# Side-chain choices in a minibinder against the EvgS HPt domain

The target was the histidine-containing phosphotransfer (HPt) domain of the sensor protein EvgS from Escherichia coli O157:H7. Its binding site was a largely helical surface, with hydrophobic side chains bordered by polar and charged ones.

Target sequence: DLQLMQEILMTFQHETHKDLPAAFHALEAGDNRTFHQCIHRIHGAANILNLQKLINISHQLEITPVSDDSKPEILQLLNSVKEHIAELDQEIAVFCQQNN

Starting binder, 94 residues: SSPVESVRELLDRIEEVLEALGWDKMSEEERREIERLAEEVVREAKAKGLSIFRVLRSRKELGTRATYLTLGAALYILAEEFLEVEIAEEAAAN

Predicted complex (target, then binder):
Amino acid sequence: DLQLMQEILMTFQHETHKDLPAAFHALEAGDNRTFHQCIHRIHGAANILNLQKLINISHQLEITPVSDDSKPEILQLLNSVKEHIAELDQEIAVFCQQNN
Amino acid sequence: SSPVESVRELLDRIEEVLEALGWDKMSEEERREIERLAEEVVREAKAKGLSIFRVLRSRKELGTRATYLTLGAALYILAEEFLEVEIAEEAAAN
């Protein structure tokens, strides 16, 4: 059943679309534990889908302590994550369209 | 629940999808061919830094069912690899 696989793919999309805004909000609130938990989940999804750029960016975010000095870099990396999640959305949509 | 548990749940879902696509009813030769293709897809994706979707898109000779079977098998490989990483991380944290 093709629908069951498509639901798995949509779950990946749903979870990353939830985790990224949660990471931005946690960073703004100074909740570094929640921030790194959100990043860890995005990193996991990237590994399972073999999204090399997203793996590298999320790894860098996981190992970067949050401070006033690092916040500009962190925000730049988060915006890169946002761009790569949008690219993932397009790849899944194209895949499902071309194979149905 | 824990990251390890989440990956195990994903593996279970992938197995259910493979069964729904007829995995258990395929011949042993057909299953081995899908497994070989999935391993090739994963290897090419890692070698070229491409998503598994990009690699699968280039394999136009596959029919739709075979494409989804290969996707499921490839995701299983990557999820199992990630599970080993998560288990090792939990062990190291203790």

All the structures and outcomes described here came from computation, and none was measured in the laboratory.

In the starting complex, binder helix 1 lay along the target's N-terminal segment, and helix 3 met target L9, L49, I92 and F95. Binder helix 4 spanned the site from target L2 and N99 to H40. Each variant was built from and compared with the current lead, the best design up to that point, which was initially the starting binder.

## Along the target's N-terminal helix

L to V at position 11, R to L at position 13 and Y to F at position 68, applied to the starting binder, yielded a far looser predicted binder. Binder position 11 had no steady target contact with either side chain. Binder L13 still touched target I8, and binder F68 kept the ring's packing, but the hydrogen bonds to target T11 and Q6 disappeared. Neither new side chain could form such bonds, which plausibly explained the loss, although the replacements were not tested separately.

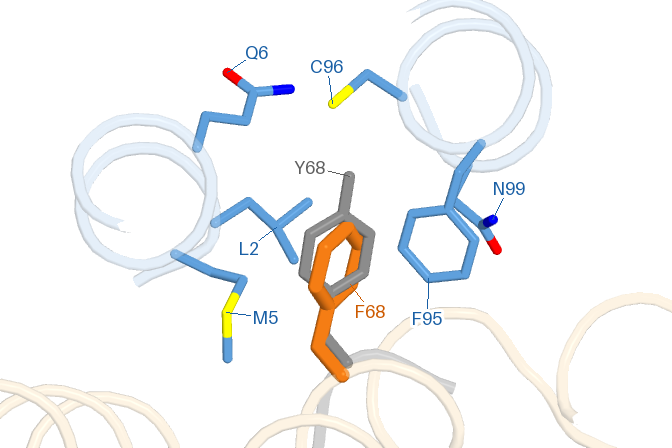
Y to F at binder position 68, near target M5, Q6 and F95, with the old side chain gray, the new one orange and target residues blue. The close-ups each come from a single predicted structure, whose polar contacts are dashed; the description keeps to bonds found in a majority of the models.

With I to W at position 52 and G to Y at position 72, the binder's predicted hold on the target loosened. Both original residues had only grazed the target. Binder W52 now rested on target L49 and hydrogen-bonded to the I48 backbone, while binder Y72 covered target M5 and I8 and bonded to the M5 backbone. However, binder V17 left target M5, and binder T64 left target L2 and N99, suggesting that the added bulk disturbed existing packing.

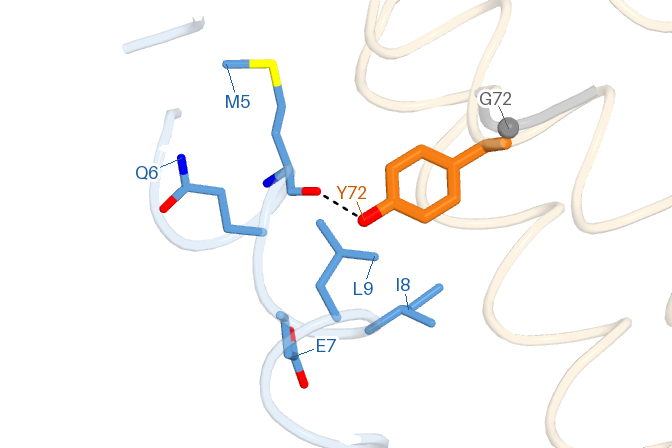
G to Y at binder position 72, with target residues M5 through L9.

When the binder took on R to S at position 13, V to E at position 17 and T to L at position 64, its engagement was predicted to be greatly impaired. Binder S13 lacked the hydrogen bond to target T11, and binder Y68 lost its bond to target Q6, while binder L64 added target N100. Binder E17 bonded to the target M5 backbone but gave up I8. Placing a carboxylate against hydrophobic target L4 and M5 probably carried a cost for stripping away its water.

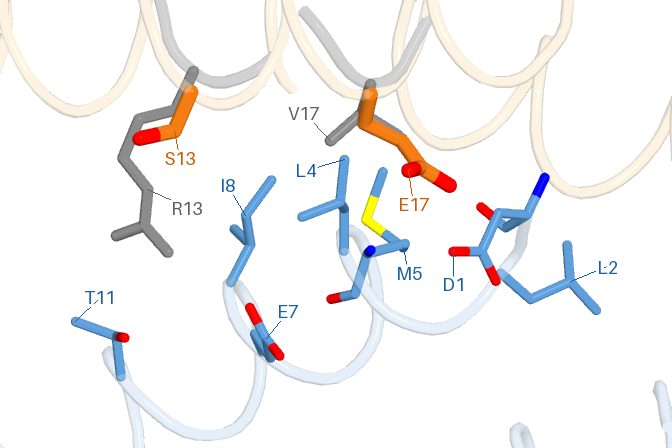
V to E at binder position 17 and R to S at position 13, with target L4, M5, I8 and T11.

## Where the target's terminal helices meet

R to T at position 57, Y to L at position 68 and A to M at position 79 yielded a looser binder in the prediction. Binder L68 kept target L2 and F95 but lost M5, N99 and the Q6 hydrogen bond, so leucine seemed too small to bridge these helices well. Backbone hydrogen bonds from binder A45 and L50 to target N50 also vanished. New packing of binder M79 on target F12 and I48, and a backbone bond from binder T57 to target Q98, apparently did not compensate.

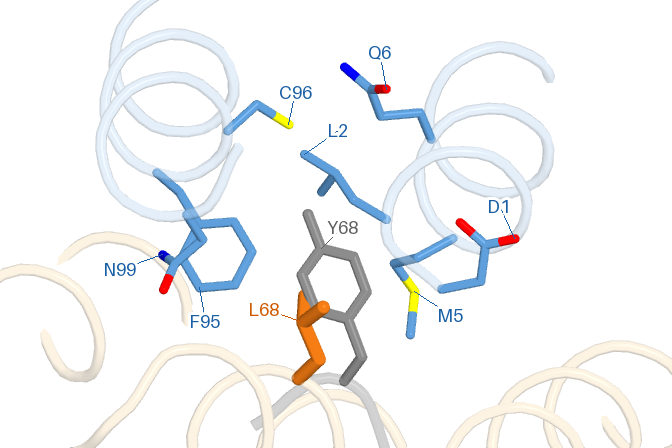
Y to L at binder position 68, with target L2, M5, Q6, F95 and N99.

With A to Y at position 20 and T to D at position 64, the modelled hold loosened sharply. Binder Y20 lay against target D1 and L4, but alanine's backbone hydrogen bond with D1 was gone. Binder D64 kept target N99 and lost L2, a poor partner for a charged group. Since binder R57 and K60 gained hydrogen bonds to target Q98, the contacts did not fully explain so large a drop.

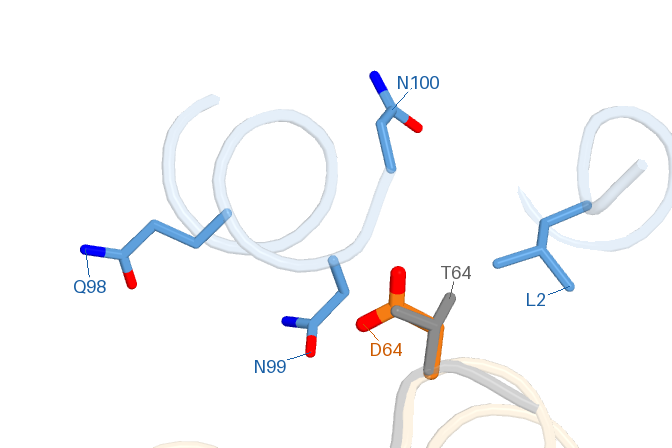
T to D at binder position 64, with target L2, Q98, N99 and N100.

## The polar margins of the site

When the binder took on L to D at position 21, R to N at position 57 and L to Y at position 78, its computed engagement was severely impaired. Binder D21 hydrogen-bonded to the backbone of target D1 but brought like charges together. Binder N57 shifted from target Q98 to F95. Binder Y78 reached beyond target I48 to L49 and bonded to N50, which lost its bonds to the backbone of binder A45 and L50. Both the repulsion and this exchange may have contributed.

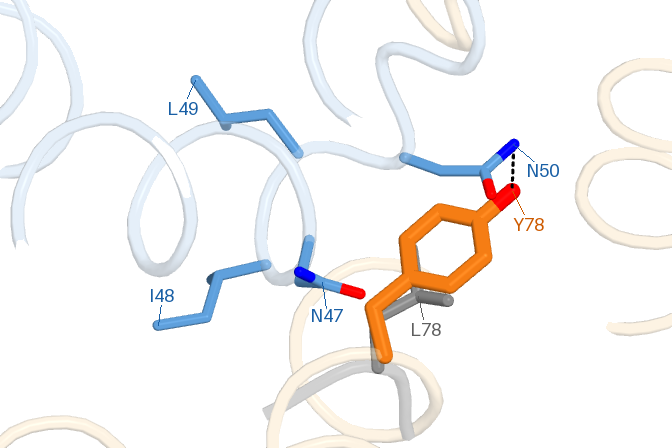
L to Y at binder position 78, with target N47, I48, L49 and N50.

S to E at position 6 and R to S at position 57 yielded a tighter predicted binder. Binder E6 brushed target R41, where serine had made no steady contact, and binder S57 only skimmed target F95 and Q98, where arginine had leaned on Q98. Elsewhere, binder Y68 gained packing on target Q6 and a hydrogen bond to the N99 backbone, and binder L71 reached target L9, though binder L75 drew back from target M5. A shorter residue 57 may have let helix 4 settle, or the glutamate may have attracted target R41. This variant became the current lead.

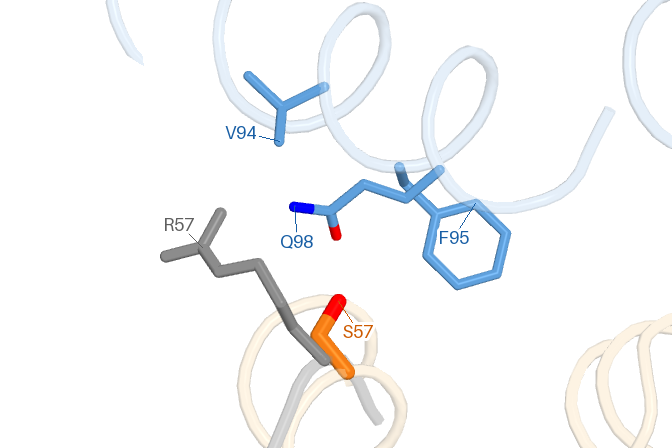
R to S at binder position 57, with target V94, F95 and Q98.

## The hydrophobic surface around target L9

With R to L at position 13 and L to W at position 75, the predicted hold loosened. Binder L75 had made only glancing contacts, whereas tryptophan pressed on target M5, I8, L9, F12, I48 and L49. Yet binder L10 lost target F12 and binder L71 lost target L9, as though the large ring had displaced its neighbours. Binder L13 also forfeited the hydrogen bond to target T11, so the tryptophan could not be blamed alone.

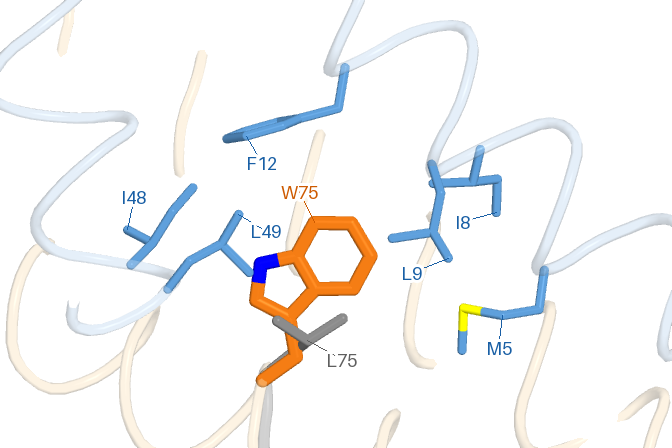
L to W at binder position 75, with target M5, I8, L9, F12, I48 and L49.

When the binder took on V to I at position 17, F to M at position 53 and Y to W at position 68, its expected engagement was slightly enhanced. Binder W68 gave up target L2 and the Q6 hydrogen bond, but reached L9 and C96 and still bonded to the N99 backbone. Binder I17 touched only target I8, and binder M53 only target L9 and F95. A new backbone-to-backbone hydrogen bond between binder I52 and target L49 may have helped offset that reduced packing. All three replacements passed into the current lead.

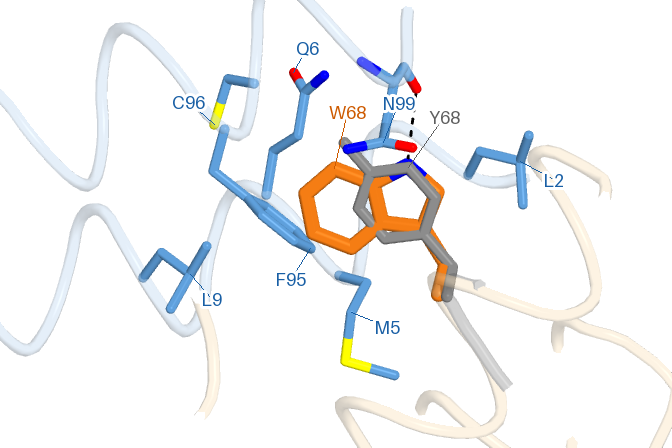
Y to W at binder position 68, with target M5, Q6, L9, F95, C96 and N99.

I to K at position 17, A to N at position 45 and W to L at position 68 yielded a far looser binder in the model. Binder L68 touched only target D1, L2 and M5, abandoning the C-terminal helix. Binder K17 formed a salt bridge with target E7 but placed a charged residue beside L4, M5 and I8. Binder N45 hydrogen-bonded to target N50, while binder L50 and I52 lost their backbone bonds nearby. The new polar contacts apparently could not replace what was removed.

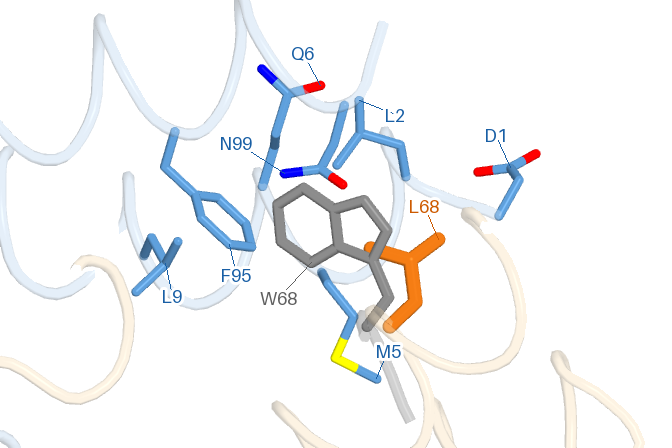
W to L at binder position 68, with target D1, L2, M5, F95 and N99.

## The ends of binder helix 4 and the target's loops

With W to Y at position 68 and F to E at position 82, the computed hold tightened slightly. Binder Y68 recovered target L2 and the Q6 hydrogen bond, giving up L9, C96 and the N99 backbone bond. Binder E82 left target G44, stayed on I48 and hydrogen-bonded to N47, which phenylalanine had merely touched. A carboxylate plausibly suited that amide, though neither replacement was isolated. Both were carried into the current lead.

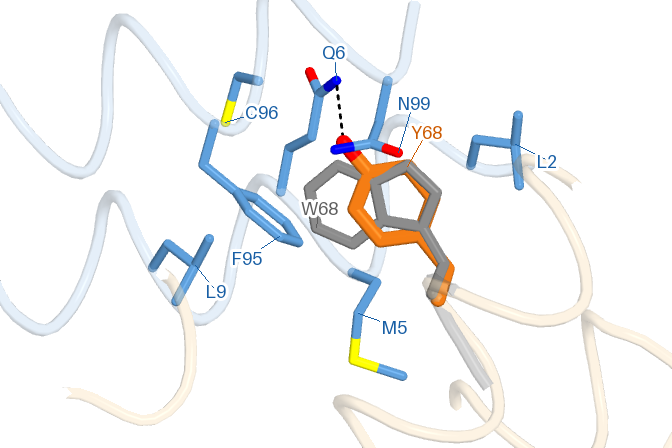
W to Y at binder position 68, with target L2, M5, Q6, F95 and N99.

When the binder took on L to N at position 21 and G to T at position 49, its engagement was predicted to be greatly impaired. Binder L21 had covered target D1 and L2, and binder G49, in a loop, had lightly touched target Q52. The variant could not be placed reliably on the target, so its contacts were unknown. Losing a hydrophobic contact or straining a loop that relied on glycine remained only possible explanations.

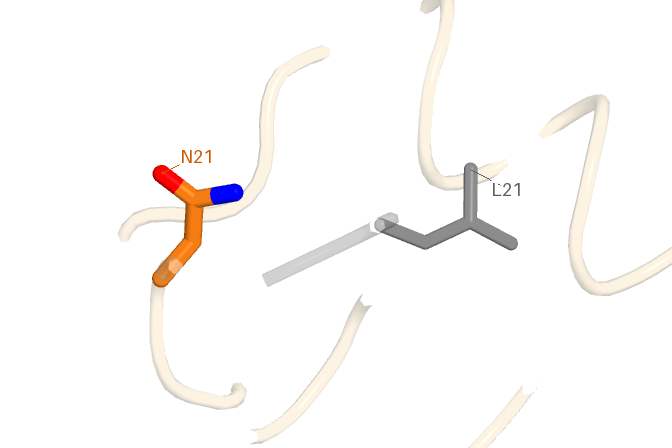
L to N at binder position 21, with the old binder laid onto the new pose and no target residue near enough to draw.

## Binder helix 3 and target F95

M to Y at position 53 and Y to V at position 68 yielded a much looser predicted binder. Binder Y53 added target L49, L88 and I92 to methionine's contacts, but binder V68 kept only target M5. Binder R13 also lost its salt bridge with target E7 and its contact with I8. Removing the ring at position 68 was a likely cause, consistent with the leucine variants, although tyrosine at position 53 may have had its own cost.

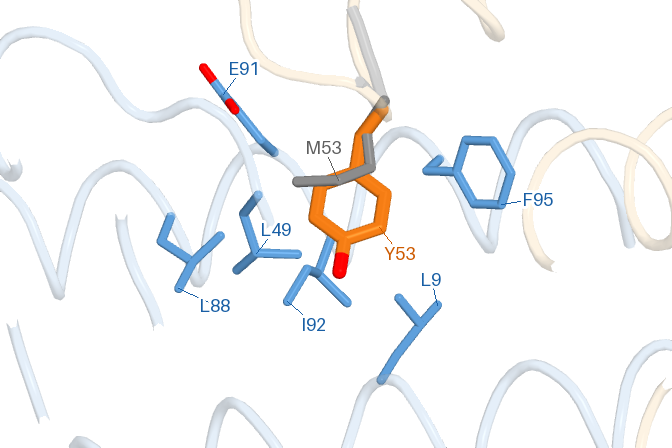
M to Y at binder position 53, with target L9, L49, L88, I92 and F95.

With L to K at position 18, M to L at position 53 and T to A at position 67, the predicted hold was essentially unchanged. Binder K18 lost leucine's contact with target M5, binder L53 added target E91 and I92 to L9 and F95, and binder A67 stayed on target F95. Gains and losses may have cancelled, and the current lead was retained.

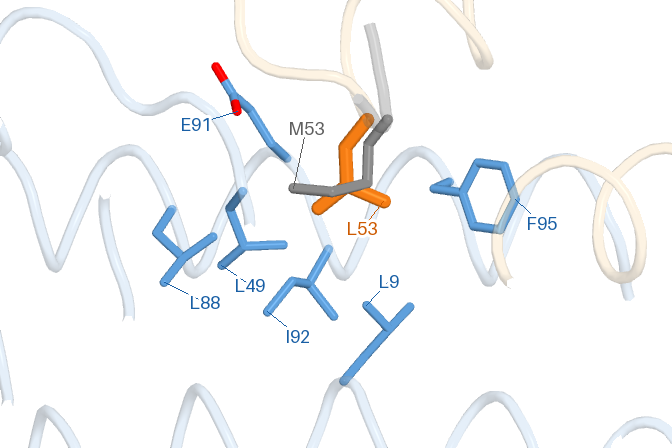
M to L at binder position 53, with target L9, E91, I92 and F95.

## From target H40 to N50

When the binder took on L to Q at position 50, E to L at position 82 and E to Y at position 86, its modelled engagement was roughly preserved. Binder Q50 kept the backbone bond to target N50, which required no particular side chain. Binder L82 lay against target G44 and I48, and binder Y86 against target H40, without the glutamates' hydrogen bonds to N47 and H40. Binder R54 lost its salt bridge with target E91. Packing seemed able to stand in for polar contacts here, and none of these replacements was carried forward.

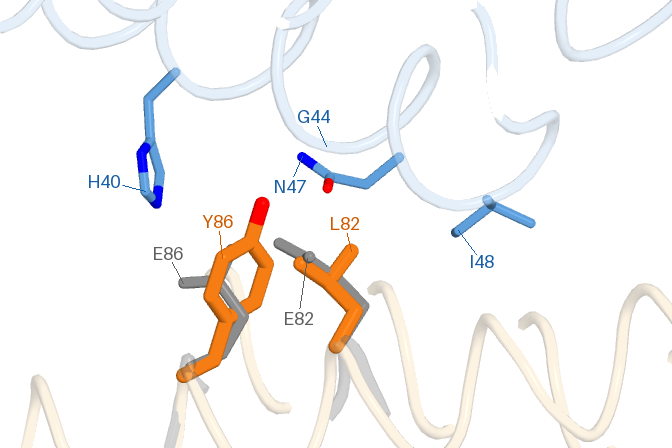
E to L at binder position 82 and E to Y at position 86, with target H40, G44, N47 and I48.

## The interface as a whole

The best design was the lead formed by W to Y at position 68 and F to E at position 82. It differed from the start in carrying E6, I17, M53, S57 and E82. Its complex was modelled with confidence, and its predicted binding was far better than that of the starting binder.

Its sequence: SSPVEEVRELLDRIEEILEALGWDKMSEEERREIERLAEEVVREAKAKGLSIMRVLSSRKELGTRATYLTLGAALYILAEEELEVEIAEEAAAN

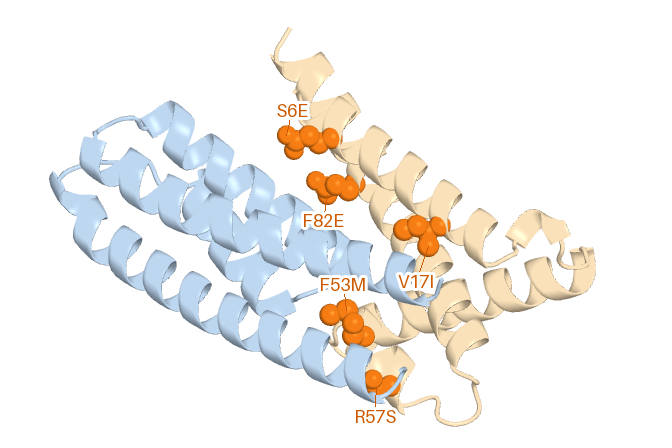
The whole final complex, with the target pale blue, the binder pale orange and the side chains that differ from the start as orange spheres.

Because replacements always came in groups, the preferences at single positions remained inferences. The predictions most consistently favored a large aromatic side chain able to donate a hydrogen bond, Y or W, at binder position 68, bridging target M5 and Q6 to F95 and N99. On binder helix 1, they favored arginine at 13 near target E7 and T11, V or I at 17 against target I8, and leucine at 21 by the target's N terminus. Binder position 53 accepted hydrophobic F, M or L against target L9 and F95. At the margins, the predictions favored binder E6 together with a small S57, and allowed either glutamate or a hydrophobic residue at 82.

The predictions disfavored variants with an aliphatic residue at binder position 68, a charge at 17, a polar residue at 21, or added bulk at 72, 75 or 78. They also went against variants that lost the binder's backbone hydrogen bonds to target N50. Overall, they favored preserving the central packing and its surrounding hydrogen bonds over adding contacts with larger side chains.